# Swapping residues in a nanobody against an HTH merR-type domain-containing protein

Target, an HTH merR-type domain-containing protein: MTNKEDSYKFKKVISIGIVSELTGLSQRQIRYYEERKLIFPDRSNGIRKYSFADVEQLMEIADKREEGVPTREIRQEMTKELREKMLKGQMNAHFRFRP

Starting nanobody, numbered sequentially along its chain: QVQLVESGGGMVQPGGSLRLSCAASGFRSLGPQMHWVRRAPGKGPEWVSTIRRLFGITYYADSVKGRFTISRDNAKNTLYLQMNSLKPEDTALYYCAKSGLLPTSPGLDFAYWGQGTQVTVSS

The two are predicted to dock like this:
């Protein structure tokens, strides 16, 4: 897999309605996960836009929620992953500003 | 404790087949992406294959297309690699790797790695 294939997946172009269809989450659930700092859509045009990477992240969040993991614990796991990736120097710049 | 454990490696003659397994214990799911990576003697890691949960999309390195098949069994939390028509250049330590909660960039910086299973293809 190449960098160009993965860069396509980070473009914030997907509306919340389509994200809801792809993930099976309600729009309210998706907004709640943003409130819980688990996902960070682009809002530069006044409309929430998501990437395919966000869709996959939401799928993982949804799986953990279905298994009963609280959002605070999911946030802690994300913070741990972020710290580990920053130590390796391989973090997407977008995620480095989401503490 | 979370762990990825590969199995199914061994010695096989050219043209033979092997099926690798990767058991994901302690993970609640295989998640949105799972990968196979191999490391041949004296070489750096080489990405082999990826399976995405979204649409069931699979990807393969050119060197293995048509010969290797990646699959997943969500009920067993297990990733597979079916390797057919094996060649001596497929000799390597094969690792499974898992995406975490954060999106990953290309390159081999995955959140979780197994310890690997050895595949040796020799006449």
């Amino acid at each position: 897999m190449t960098n160009k294939e993965d860069s396509y997946k980070f473009k914030k172009v997907i509306s919340i309605g389509i994200v809801s269809e792809l993930t099976g989450l309600s729009q309210r659930q998706i907004r709640y996960y943003e409130e819980r700092k688990l996902i960070f859509p682009d809002r530069s045009n006044g409309i929430r836009k998501y990437s395919f990477a966000d869709v996959e992240q939401l799928m993982e969040i949804a799986d953990k929620r279905e298994e009963g993991v609280p959002t605070r614990e999911i946030r802690q796991e994300m913070t741990k992953e972020l710290r580990e990736k920053m130590l390796k120097g391989q973090m997407n710049a977008h995620f480095r500003f989401r503490p | 404790q979370v762990q990825l454990v590969e199995s199914g490696g061994g010695m096989v003659q050219p043209g033979g087949s092997l099926r690798l397994s990767c058991a994901a214990s302690g993970f609640r799911s295989l998640g949105p992406q799972m990968h196979w990576v191999r490391r041949a003697p004296g070489k750096g890691p080489e990405w082999v294959s990826t399976i995405r949960r979204l649409f069931g999309i699979t990807y393969y390195a050119d060197s293995v297309k048509g010969r290797f098949t990646i699959s997943r069994d969500n009920a067993k939390n297990t990733l597979y690699l079916q390797m057919n028509s094996l060649k001596p250049e497929d000799t390597a330590l094969y690792y499974c790797a898992k995406s975490g909660l954060l999106p990953t960039s290309p390159g081999l910086d995955f959140a979780y790695w197994g310890q690997g299973t050895q595949v040796t293809v020799s006449s």

All structures and binding outcomes here are computed estimates, and none has been measured.

## Mutant 1

True or false: compared with the starting binder, our first reference, swapping L to V at position 54 and K to N at position 98 changes binding very little.

Prediction: False; binding deteriorates sharply.

In the reference, L54 in CDR2 rests on target V55 and M59, while K98 in CDR3 forms a salt bridge with target E60. The mutant cannot be placed reliably. Lost hydrophobic reach, lost charge or both could be responsible.

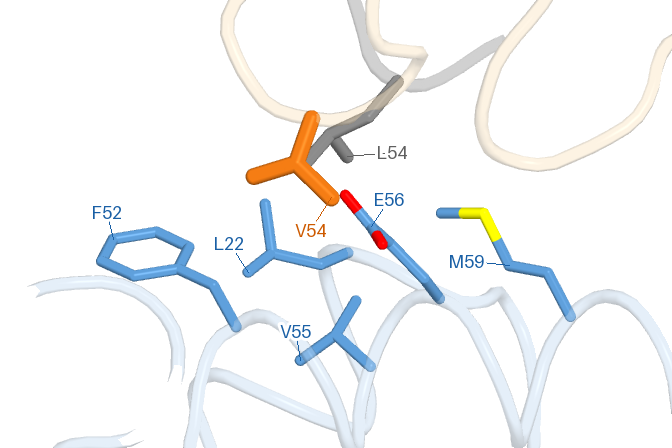
L to V at position 54 near target V55 and M59, with the old side chain gray, the new one orange and target residues blue. The close-ups each come from a single predicted structure, whose polar contacts are dashed; the text follows the consensus of the predictions, so the two can differ.

## Mutant 2

Gain, loss or no change from P to I at position 103?

Prediction: Loss.

The binder's P103, in CDR3, nestles against target F10, A53, Q57 and F95. Isoleucine is also hydrophobic, yet yields no dependable pose, suggesting that proline's compact ring or backbone constraint matters.

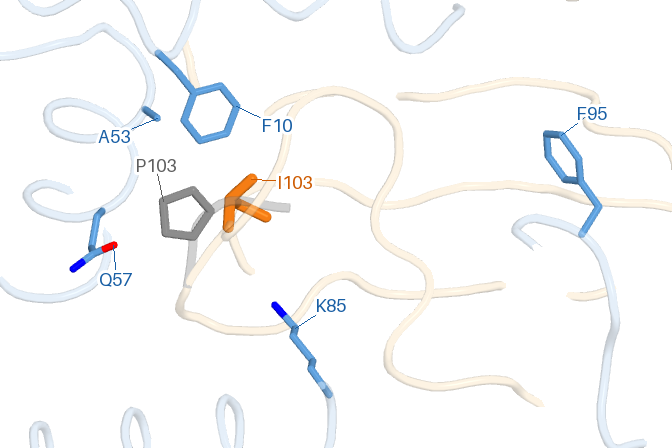
P to I at position 103, near target F10, A53, Q57 and F95.

## Mutant 3

Which direction does binding move with L to F at position 101?

Prediction: Downward.

In CDR3, L101 lies against target E60, K64, I74, E77 and M78, and makes backbone hydrogen bonds to Q57 and E81. Phenylalanine adds target I61 but loses E77 and the Q57 bond. The binder shifts, gaining a salt bridge from its R53 to target E60 but losing the hydrogen bond from its Q33 to target E56. In this setting, the rearrangement may cost more than it returns.

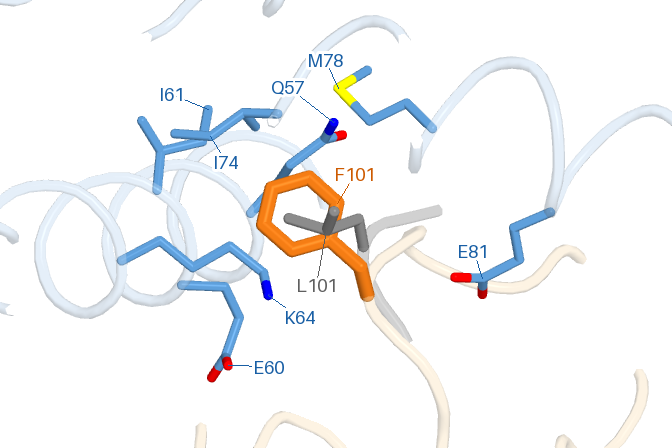
L to F at position 101, near target I61, K64, I74 and M78.

## Mutant 4

Does swapping L to H at position 101 and Y to G at position 112 help or harm binding?

Prediction: It harms binding greatly.

Histidine brings polarity where leucine meets target I74 and M78. The binder's Y112 only grazes target E81, though glycine could loosen CDR3. No convincing pose emerges, and the two effects cannot be separated.

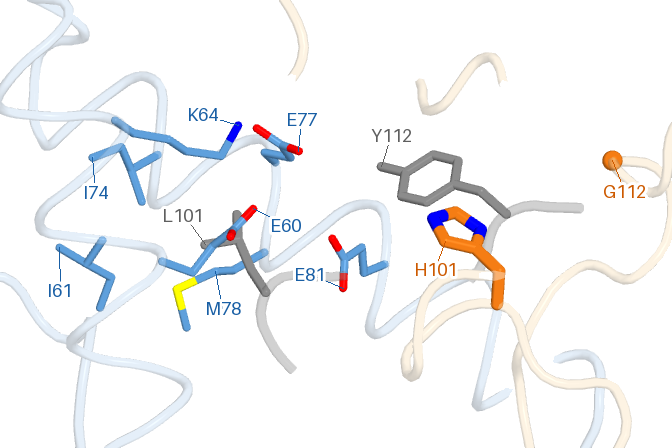
L to H at position 101 and Y to G at position 112, overlaid on the reference pose near target I74, M78 and E81.

## Mutant 5

How do L to R at position 101 and P to F at position 103 affect affinity?

Prediction: Affinity decreases steeply.

The mutant has no trustworthy placement. Arginine would carry positive charge toward target K64 and hydrophobic I74, while phenylalanine might crowd proline's spot beside target Q57 and F95.

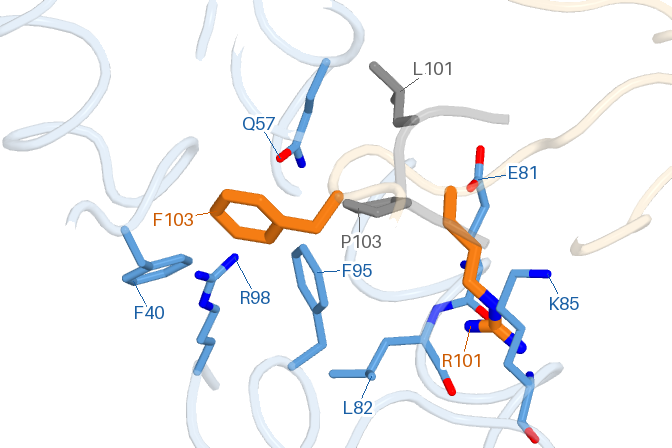
L to R at position 101 and P to F at position 103, overlaid on the reference pose near target Q57, E81 and F95.

## Mutant 6

True or false: compared with the reference, P to Y at position 106 changes binding very little.

Prediction: True.

In CDR3, P106 leans on target D6, whereas tyrosine merely brushes target N3 and D6. This contact appears to contribute little, and the swap is not kept.

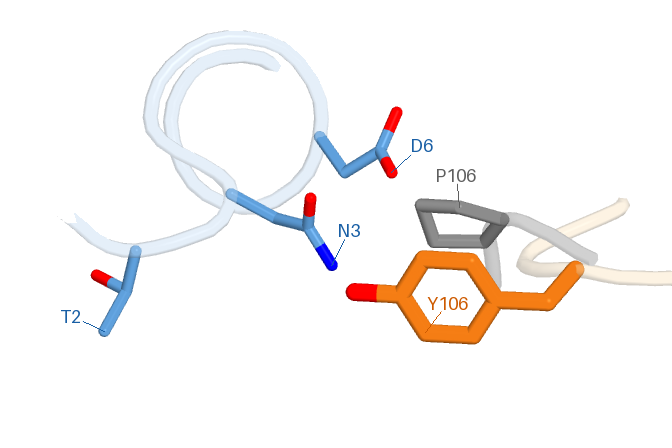
P to Y at position 106, near target N3 and D6.

## Mutant 7

Gain, loss or no change from R to A at position 52 with L to Q at position 101?

Prediction: A large loss.

R52, in CDR2, forms a salt bridge with target E56 that alanine cannot make. Glutamine puts a polar amide where leucine meets target I74 and M78. Either could explain why no reliable pose is found.

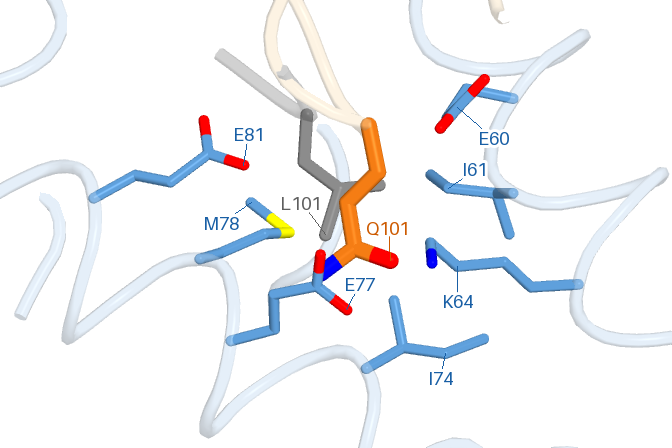
L to Q at position 101, overlaid on the reference pose near target I74 and M78.

## Mutant 8

Which direction does binding move with L to Y at position 54?

Prediction: Downward.

Leucine sits against hydrophobic target V55 and M59. With tyrosine the placement becomes uncertain, perhaps because a larger ring with a polar tip suits this patch poorly.

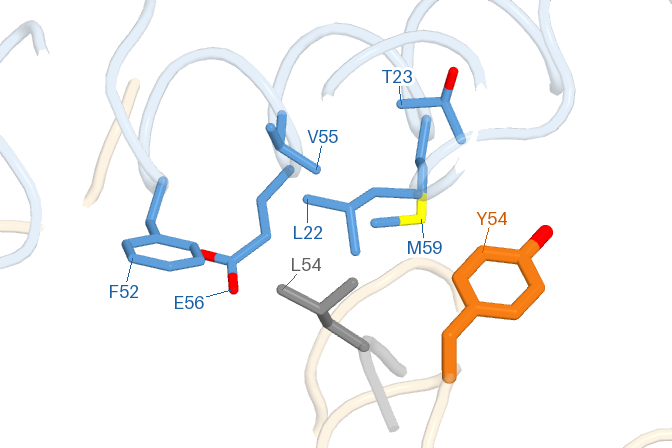
L to Y at position 54, near target L22, V55 and M59.

## Mutant 9

Does R to G at position 52 help or harm binding?

Prediction: It harms binding.

The binder's R52 pairs with target E56 and lies against the similarly charged target K9. Glycine keeps no steady contact, so the salt bridge and packing seem to outweigh any repulsion.

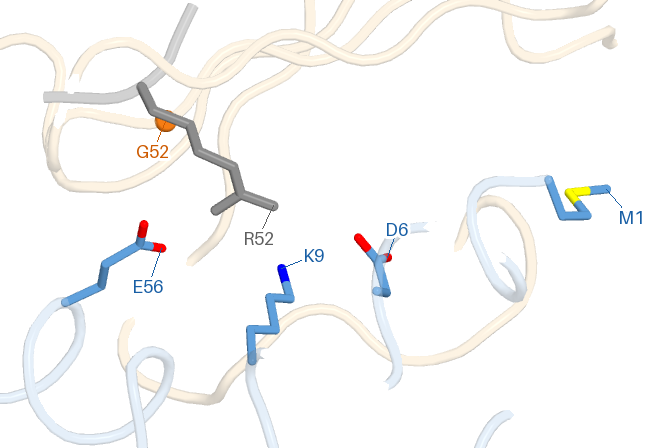
R to G at position 52, near target K9 and E56.

## Mutant 10

How does R to F at position 28 affect affinity?

Prediction: Affinity increases.

In CDR1, R28 touches target E67 and V69 without forming a salt bridge. Phenylalanine lies across target D63, E66 and E67 and adds a backbone hydrogen bond to E67. Even acidic residues have nonpolar stems, which the ring may cover well. This mutant becomes the reference.

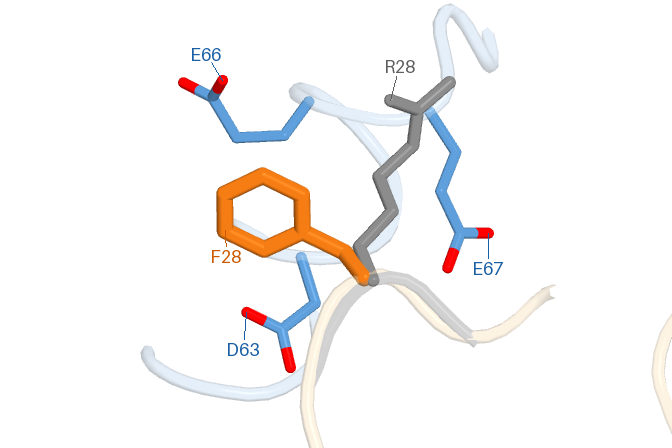
R to F at position 28, with the old binder overlaid on the new pose near target D63, E66 and E67.

## Mutant 11

True or false: compared with the reference, L to Y at position 102 changes binding very little.

Prediction: False; binding deteriorates severely.

In CDR3, L102 fits among target M78, E81, L82 and K85, with a backbone hydrogen bond to E81. Tyrosine leaves the pose unresolved and may be too bulky for this stretch of helix.

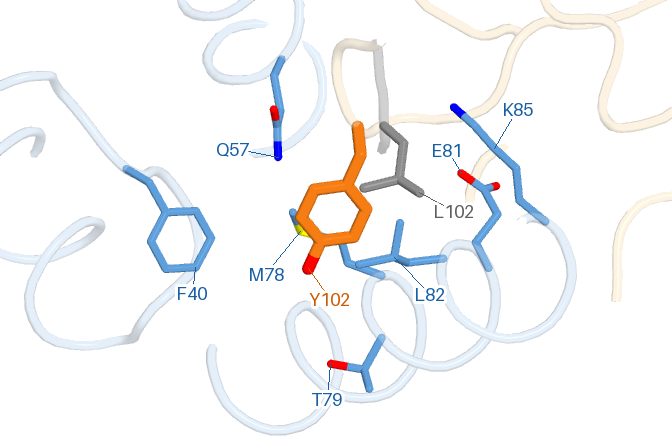
L to Y at position 102, near target M78, E81, L82 and K85.

## Mutant 12

Gain, loss or no change from P to A at position 32 with R to G at position 52?

Prediction: A large loss.

P32, in CDR1, presses against target E56 and E60, and the binder's R52 also engages E56. The mutant has no dependable pose. Glycine is already unfavorable alone in mutant 9, while alanine's share is unknown.

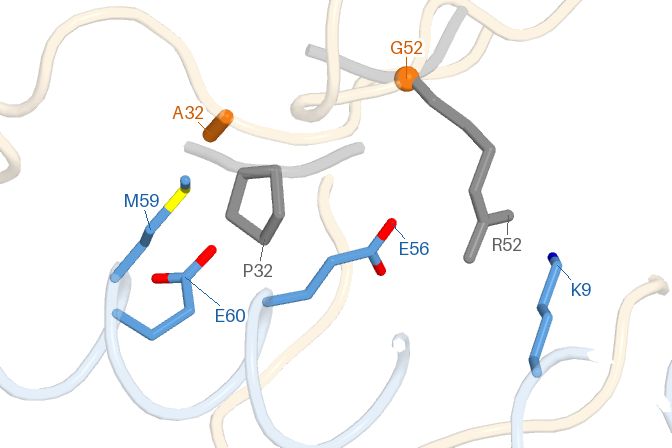
P to A at position 32 and R to G at position 52, near target K9, E56 and E60.

## Mutant 13

Which direction does binding move with F to R at position 28 and R to H at position 52?

Prediction: Far downward.

The first swap removes the ring covering target D63, E66 and E67. Histidine, shorter than arginine and mostly neutral, probably cannot sustain the salt bridge to target E56. The pose is too uncertain to confirm either explanation.

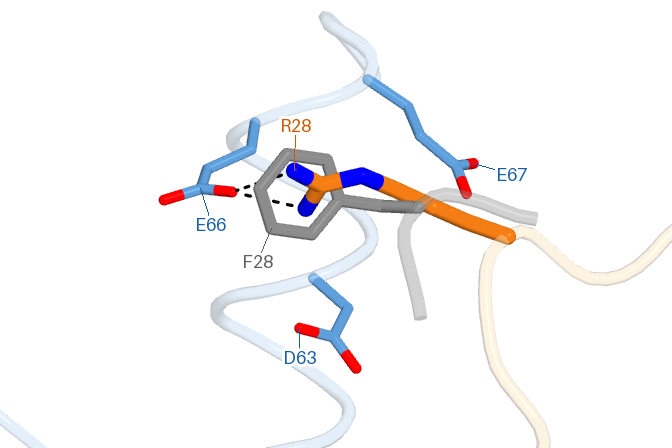
F to R at position 28, near target D63, E66 and E67.

## Mutant 14

Does swapping P to N at position 32 and R to Y at position 52 help or harm binding?

Prediction: It harms binding greatly.

Asparagine hydrogen-bonds to the backbone of target E56 but gives up proline's contact with E60. Tyrosine only skims target K9 and E56, and the binder shifts, parting its L101 from target I74. The new bond apparently cannot offset these losses, which include the salt bridge.

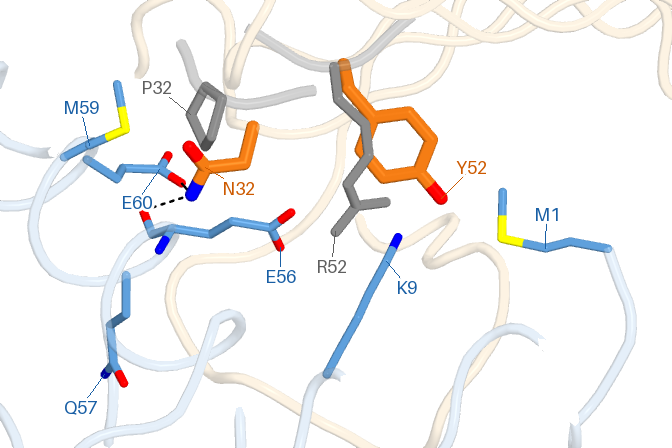
P to N at position 32 and R to Y at position 52, near target K9, E56 and E60.

## Mutant 15

How do R to Y at position 53 and L to V at position 101 affect affinity?

Prediction: Affinity increases.

Position 53, in CDR2, touches target M59 before and after. Valine keeps target K64, I74, M78 and the backbone bond to E81, but loses Q57, E60, I61 and E77. Some packing by the binder's L54 and P103 also disappears. The contacts do not explain the gain, and neither swap can be credited alone. Both enter the reference.

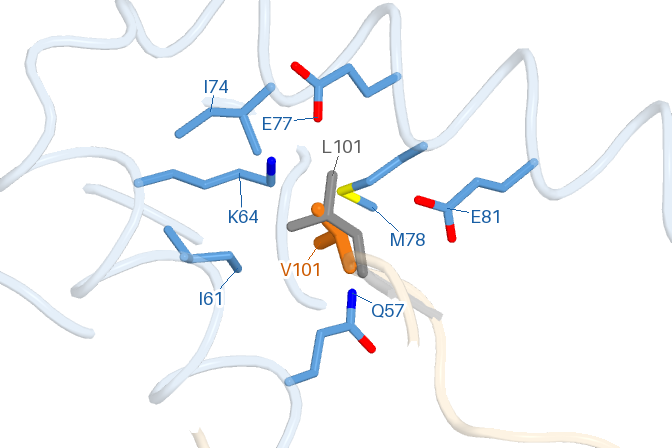
L to V at position 101, near target K64, I74, M78 and E81.

## Mutant 16

True or false: compared with the reference, V to F at position 101 with F to Y at position 110 changes binding very little.

Prediction: False; binding improves.

The binder's F101 regains target E60, I61, E77 and the backbone bond to Q57. Its L54 recovers target L22 and V55, and its P103 recovers target F10, although two contacts elsewhere lapse. Position 110, in CDR3, has no lasting target contact with either residue.

Fuller packing may help, but F101 is unfavorable in mutant 3, so its value could depend on the binder's F28, Y53 or Y110. Both swaps are kept.

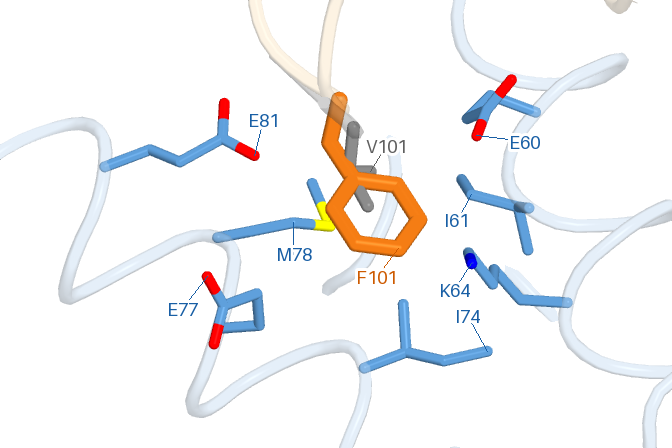
V to F at position 101, near target E60, I61, I74 and M78.

## What the predictions favor

Mutant 16 is the best design, with far better predicted binding than the start. It carries the new residues F28, Y53, F101 and Y110.

Final nanobody: QVQLVESGGGMVQPGGSLRLSCAASGFFSLGPQMHWVRRAPGKGPEWVSTIRYLFGITYYADSVKGRFTISRDNAKNTLYLQMNSLKPEDTALYYCAKSGFLPTSPGLDYAYWGQGTQVTVSS

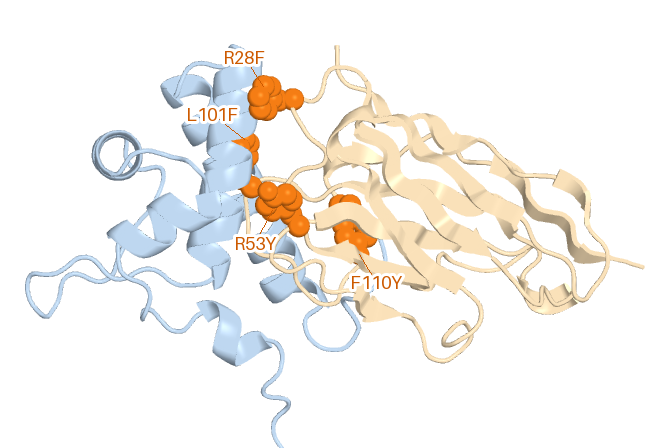
The whole final complex, with the target pale blue, the binder pale orange and side chains that differ from the start as orange spheres.

The predictions favor a hydrophobic CDR3 segment against the target's helices: a nonpolar residue at position 101 facing target I74 and M78, followed by the binder's L102 and P103. The best size at 101 appears to depend on the rest of the binder. Elsewhere in the binder, they favor phenylalanine at 28, leucine at 54 and arginine at 52 to pair with target E56. The binder's K98 retains its salt bridge to target E60, while Y53 and Y110 are supported only as parts of paired swaps.

They disfavor replacing the binder's R52, putting tyrosine at 54 or 102, and putting isoleucine at 103. Polar or charged residues at 101 also fare poorly, though each is tested only alongside another swap.